Designing a minibinder against an HU family DNA-binding protein

The target is an HU family DNA-binding protein from Eubacteriales.

Target sequence: MVLIKGGQMKQKIIKPGVVRRIAEKIADEGINIPKETVDICLTAFLDTVADILSEGDSVVLKGYMNIYPKQYKAKEVKNVADQSRVYIPAHYKARIKTGTKLNAACKDLKGEM

Starting minibinder: SKRLTKRERRALGSIAFGLGWAAASLATKPDKEVEEELEQFIEEGRKVPDEIENPDARKILREVVSVLEQLLERWRERRRS

All structures and outcomes here are computed predictions, judged at the binding interface, rather than measurements.

Mutant 1. Changing binder alanine 23 to phenylalanine, valine 67 to glutamine and arginine 74 to threonine gives a predicted loss against the starting design, our reference. In the reference's third helix, Val67 rests against target Ile26, Ile31 and Ile33, and Arg74 hydrogen-bonds to the backbone of target Glu29. Polar glutamine may suit that greasy patch poorly, but the mutant cannot be placed reliably, so the cause is uncertain.

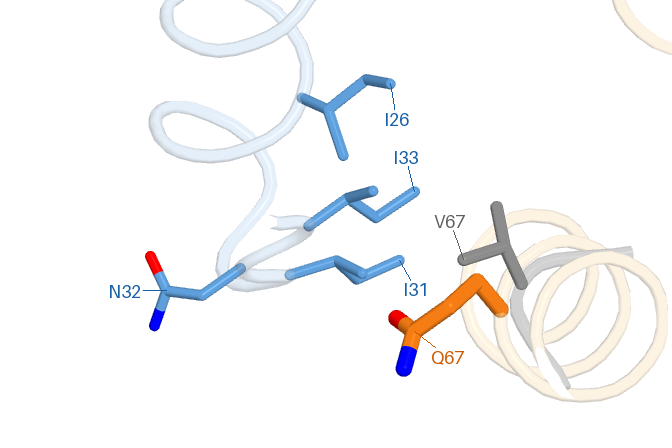
Binder valine 67 to glutamine near target Ile26, Ile31 and Ile33, with the old side chain gray, the new one orange and target residues blue. Here and below, any dashes link polar atoms that lie close in one sampled model; the text goes by what most predictions agree on, which may be fewer bonds.

Mutant 2. With alanine 24 to glutamine and arginine 74 to tyrosine, the design is predicted to bind more weakly. Ala24, in the binder's first helix, ordinarily touches target Tyr64. No dependable binding arrangement emerges; crowding there or loss of the arginine's hydrogen bond could be responsible.

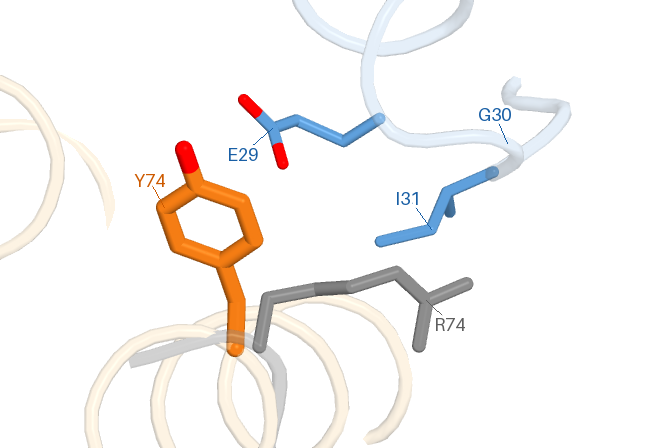
Binder arginine 74 to tyrosine, overlaid on the earlier design's pose, near target Glu29, Gly30 and Ile31.

Mutant 3. Alanine 24 to lysine with arginine 74 to glutamine makes a poorer predicted binder. Again the model cannot position it confidently. Glutamine can donate hydrogen bonds but lacks arginine's reach and charge, while lysine may be too long beside target Tyr64.

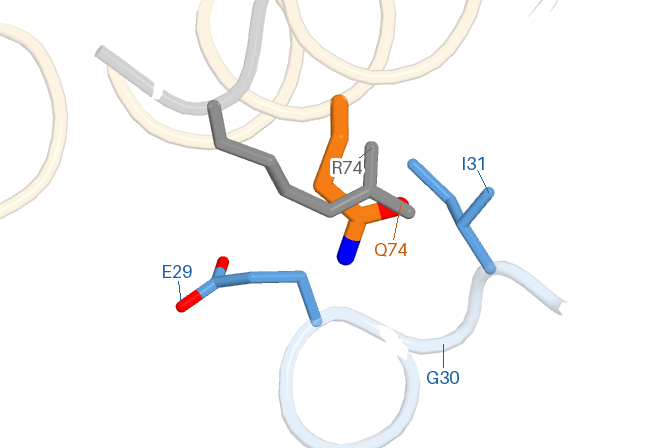
Binder arginine 74 to glutamine near target Glu29, Gly30 and Ile31.

Mutant 4. Phenylalanine 17 to tyrosine and glutamate 63 to glutamine leave predicted binding about the same. The first-helix ring still meets target Phe45 and Leu61, though no longer Val59. In the third helix, Gln63 keeps the hydrogen bond to target Thr37, which suggests that this bond needs no charge. The reference stays.

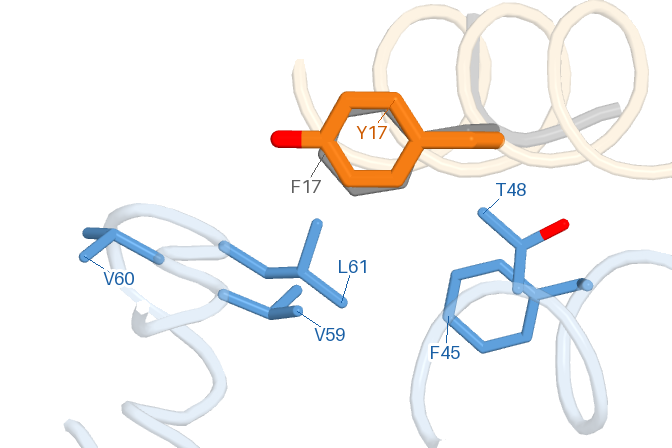
Binder phenylalanine 17 to tyrosine near target Phe45, Val59 and Leu61.

Mutant 5. Replacing alanine 23 with lysine and arginine 74 with leucine is predicted to impair binding. Binder Ala23 has no steady contact to lose, but leucine's side chain cannot hydrogen-bond to target Glu29. With no trustworthy placement, the two effects remain entangled.

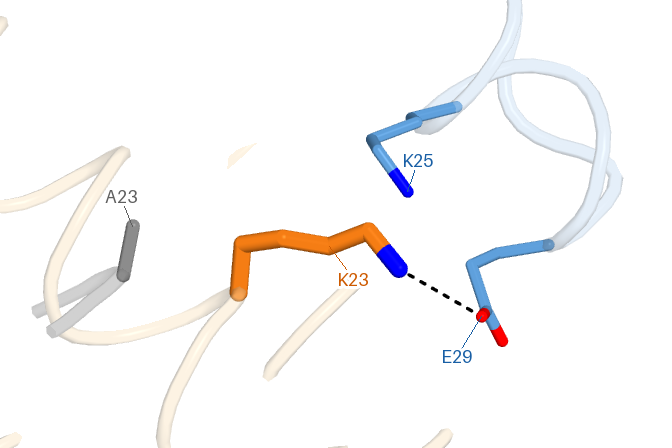
Binder alanine 23 to lysine near target Lys25 and Glu29.

Mutant 6. Leucine 12 to tyrosine and alanine 27 to glycine make little predicted difference. The larger first-helix residue keeps its contact with target Ala44 and also reaches Ile40, while Gly27, in a binder loop, grazes target Lys25. Extra contact does not necessarily improve a prediction, and neither replacement is kept.

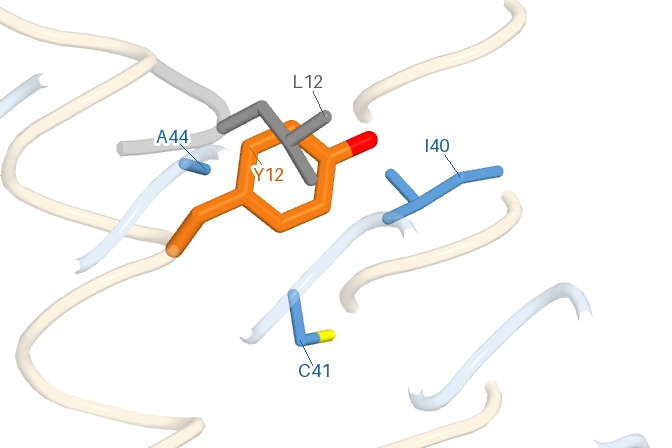
Binder leucine 12 to tyrosine near target Ile40, Cys41 and Ala44.

Mutant 7. Arginine 9 to alanine with phenylalanine 17 to leucine is roughly neutral in the model. Binder Arg9 only brushes target Asp47, and Ala9 similarly brushes Ala44 and Thr48. Binder Leu17 retains target Phe45 and Leu61 but loses Val59, so this hydrophobic site apparently does not require a ring. The reference is unchanged.

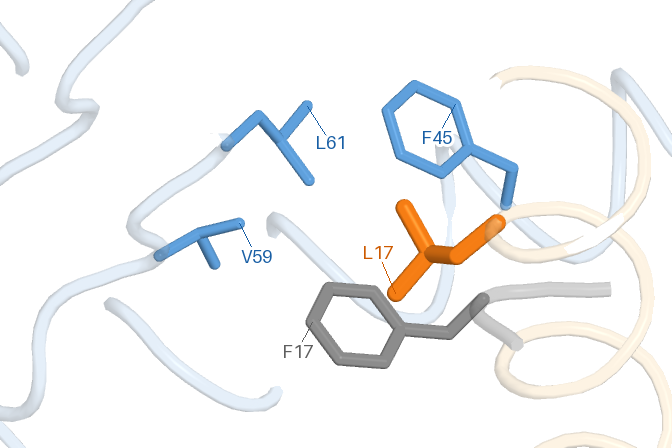
Binder phenylalanine 17 to leucine near target Phe45, Val59 and Leu61.

Mutant 8. After glycine 13 to tryptophan, alanine 23 to asparagine and valine 64 to methionine, the design is less likely to bind, by the model. Binder Gly13 lightly touches target Ala44 and Thr48, and binder Val64 lightly touches target Thr37 and Cys41. Light contact need not mean spare room, and larger side chains may hold the helices away, although the mutant's position is too uncertain to tell.

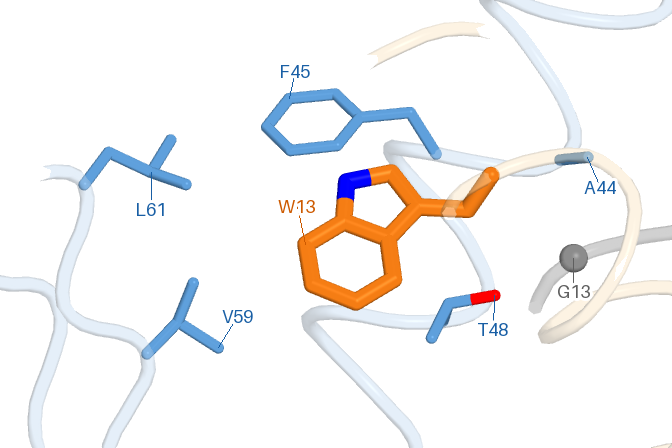
Binder glycine 13 to tryptophan near target Ala44, Phe45 and Thr48.

Mutant 9. Isoleucine 60 to valine and valine 64 to aspartate, both in the third helix, bring a predicted loss. The first shortens a side chain lying against target Ile40. The second may bury a charge near target Cys41, which is usually costly, but there is no reliable complex to inspect.

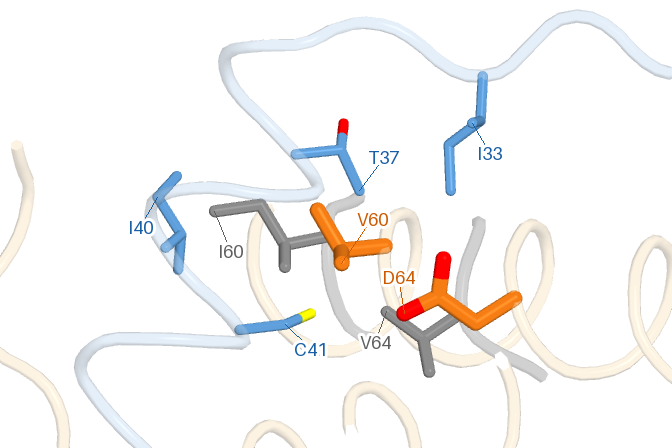
Binder isoleucine 60 to valine and valine 64 to aspartate near target Thr37, Ile40 and Cys41.

Mutant 10. Glycine 13 to asparagine with glutamate 63 to tryptophan is predicted to weaken binding. The model finds no convincing fit. Binder position 13 may lack room for even a modest side chain, or tryptophan may be a poor substitute for the hydrogen-bonding partner of target Thr37.

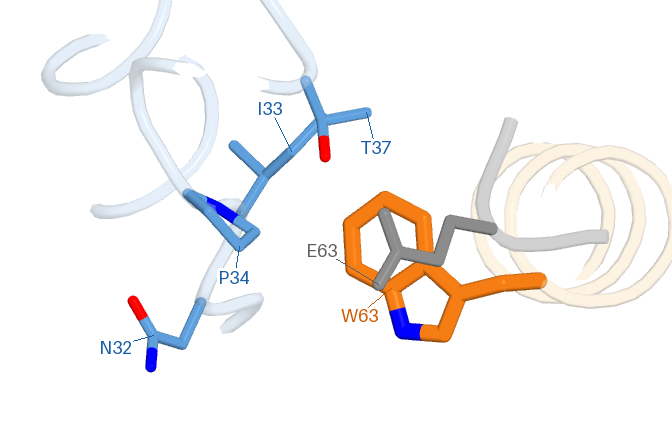
Binder glutamate 63 to tryptophan near target Ile33, Pro34 and Thr37.

Mutant 11. Alanine 27 to leucine and isoleucine 60 to valine produce no clear predicted change, so the reference stands. Binder Leu27 now reaches target Glu29 and Val60 still meets target Ile40, while binder Leu12 loses target Ala44. Because valine is tolerated here, aspartate becomes the likelier problem in mutant 9.

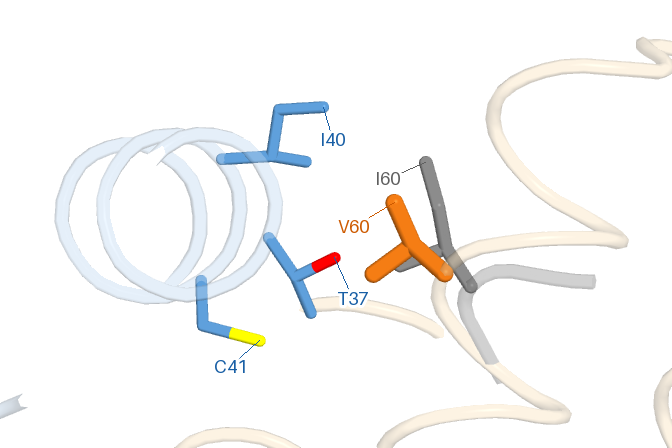
Binder isoleucine 60 to valine near target Thr37, Ile40 and Cys41.

Mutant 12. Alanine 27 to proline plus arginine 74 to glutamate yields a poorer predicted binder. Its placement is unresolved. Proline restricts the binder's loop, and glutamate swaps a hydrogen-bond donor for a negative charge that could repel target Glu29.

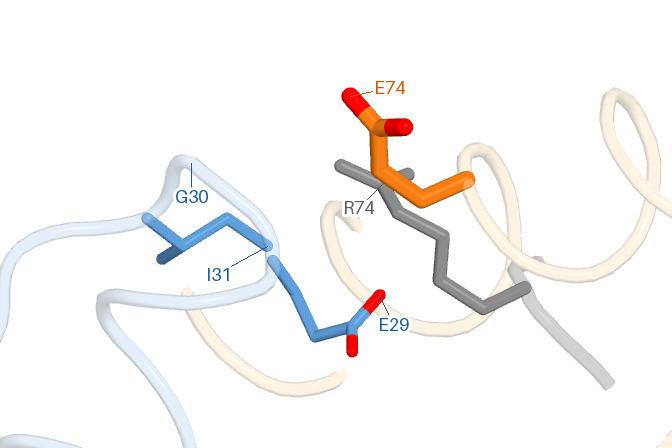
Binder arginine 74 to glutamate near target Glu29, Gly30 and Ile31.

Mutant 13. With valine 67 to isoleucine and leucine 71 to glutamine, predicted binding falls. In the reference both residues cover target Ile31, and Leu71 also touches target Glu29. Added bulk at 67 or polarity at 71 could disturb this packing, though the model offers no credible arrangement to distinguish them.

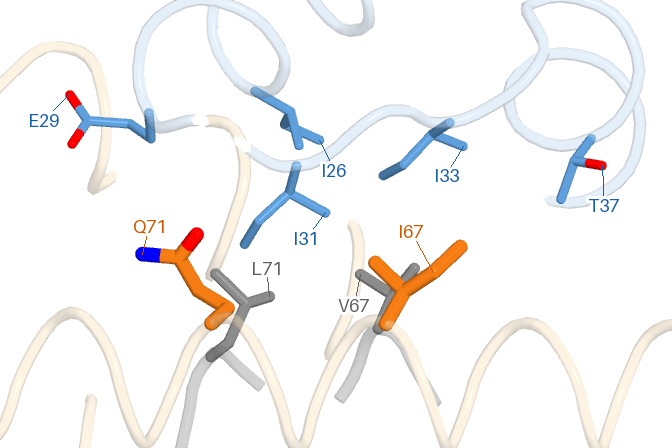
Binder valine 67 to isoleucine and leucine 71 to glutamine near target Ile26, Ile31 and Ile33.

Mutant 14. Glycine 20 to phenylalanine and glutamate 63 to glutamine give a large predicted gain. Binder Gly20 has no steady contact, whereas Phe20 extends from the first helix to target Ile22, Cys41, Leu42 and Phe45. Gln63 preserves the bond to target Thr37, as in the neutral mutant 4. Filling a hydrophobic hollow is therefore a plausible explanation, although neither replacement is tested alone. This mutant becomes the reference.

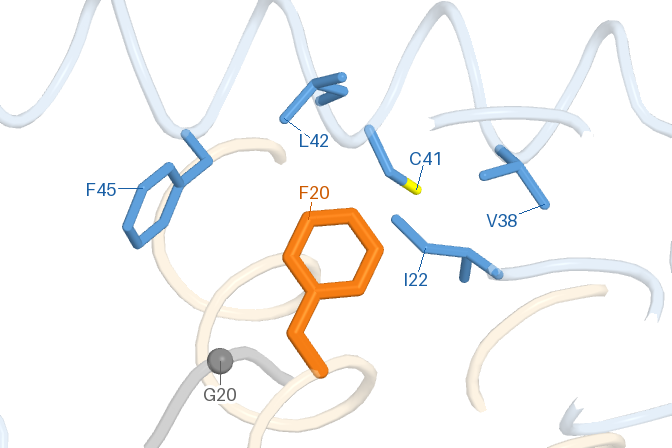
Binder glycine 20 to phenylalanine near target Ile22, Cys41, Leu42 and Phe45.

Mutant 15. Alanine 16 to glycine with phenylalanine 17 to tyrosine is predicted to improve binding. Locally, contact shrinks: binder Gly16 only skims target Cys41, Tyr17 keeps target Phe45 and Leu61 but gives up Thr48 and Val59, and binder Phe20 loses target Phe45. However, binder Lys6 now touches target Asp51 and forms a salt bridge with Glu55, and binder Arg9 lies against target Asp47. The first helix may have settled differently. Tyr17 also appears in the neutral mutant 4, so its value may depend on its surroundings. Both replacements enter the reference.

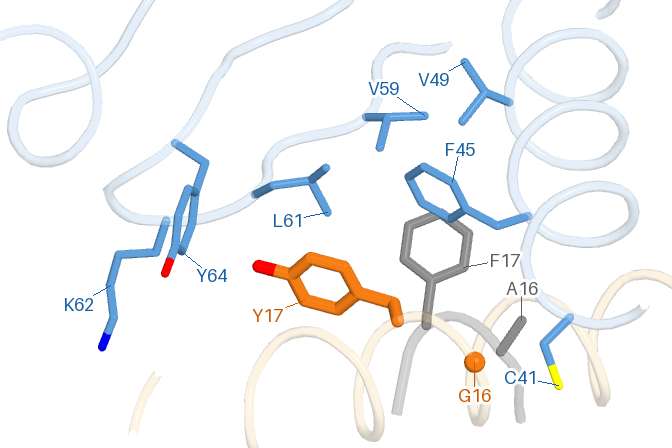
Binder phenylalanine 17 to tyrosine and alanine 16 to glycine near target Cys41, Phe45 and Leu61.

Mutant 16. With leucine 4 to phenylalanine, arginine 10 to alanine and tryptophan 21 to leucine, the design is predicted to bind more tightly. Binder Phe4, in the opening loop, reaches target Ile40 where leucine has no steady contact. Ala10 surrenders arginine's salt bridge to target Glu55 and most of its contact with Thr48. Binder Leu21 newly grazes target Tyr64, and Leu71 gains target Ile26. Added hydrophobic packing may outweigh the lost bridge, but the contributions cannot be separated. All three replacements are kept.

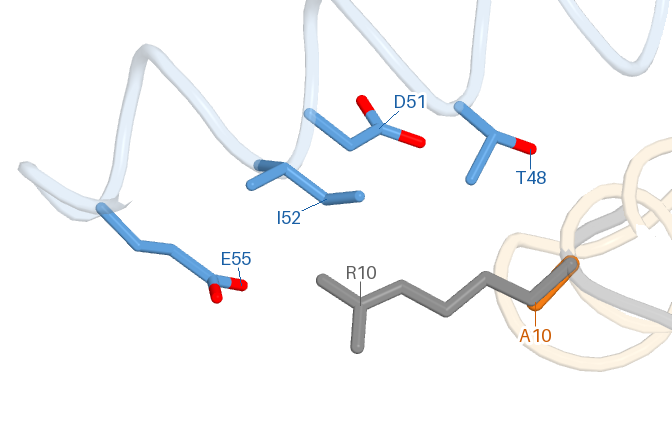
Binder arginine 10 to alanine near target Thr48, Asp51 and Glu55.

Mutant 16, which also carries the replacements from mutants 14 and 15, is the best design overall. It is a far better predicted binder than the start, with a confidently modelled interface.

Final sequence: SKRFTKRERAALGSIGYGLFLAAASLATKPDKEVEEELEQFIEEGRKVPDEIENPDARKILRQVVSVLEQLLERWRERRRS

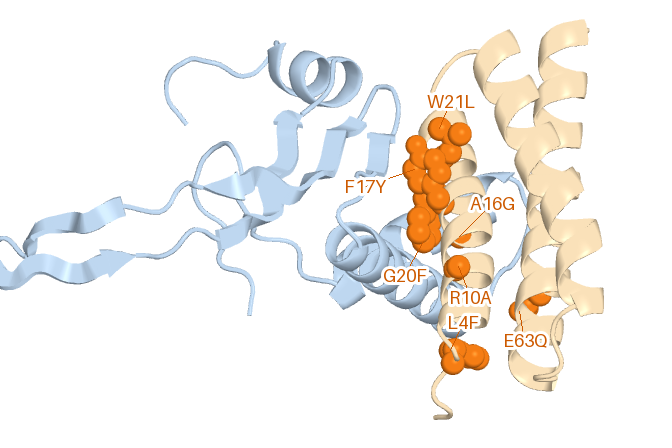
The final complex, with the target pale blue, the binder pale orange and side chains that differ from the start as orange spheres.

The predictions favor a binder that covers this target's hydrophobic surface. In the first helix, that means a large nonpolar side chain at 20, facing target Ile22, Cys41 and Leu42, and a ring or leucine at 17, facing target Phe45 and Leu61. Binder Leu19, Val67 and Leu71 share the patch formed by target Ile26, Ile31 and Ile33, while binder Phe4 and Ile60 cover target Ile40.

Around this core, the favored design offers positive charges to acidic residues. Binder Lys6 pairs with target Glu55, binder Arg9 with target Asp51, and binder Arg78 with target Glu29, whose backbone also accepts a hydrogen bond from binder Arg74. Glutamine or glutamate at binder position 63 supplies the bond to target Thr37.

The predictions argue against replacing binder Arg74, enlarging the small residues at 13, 23 and 24, putting bulk or charge at 64, or making 67 or 71 polar. Each of these appears only alongside other replacements, so treat them as cautions rather than isolated effects.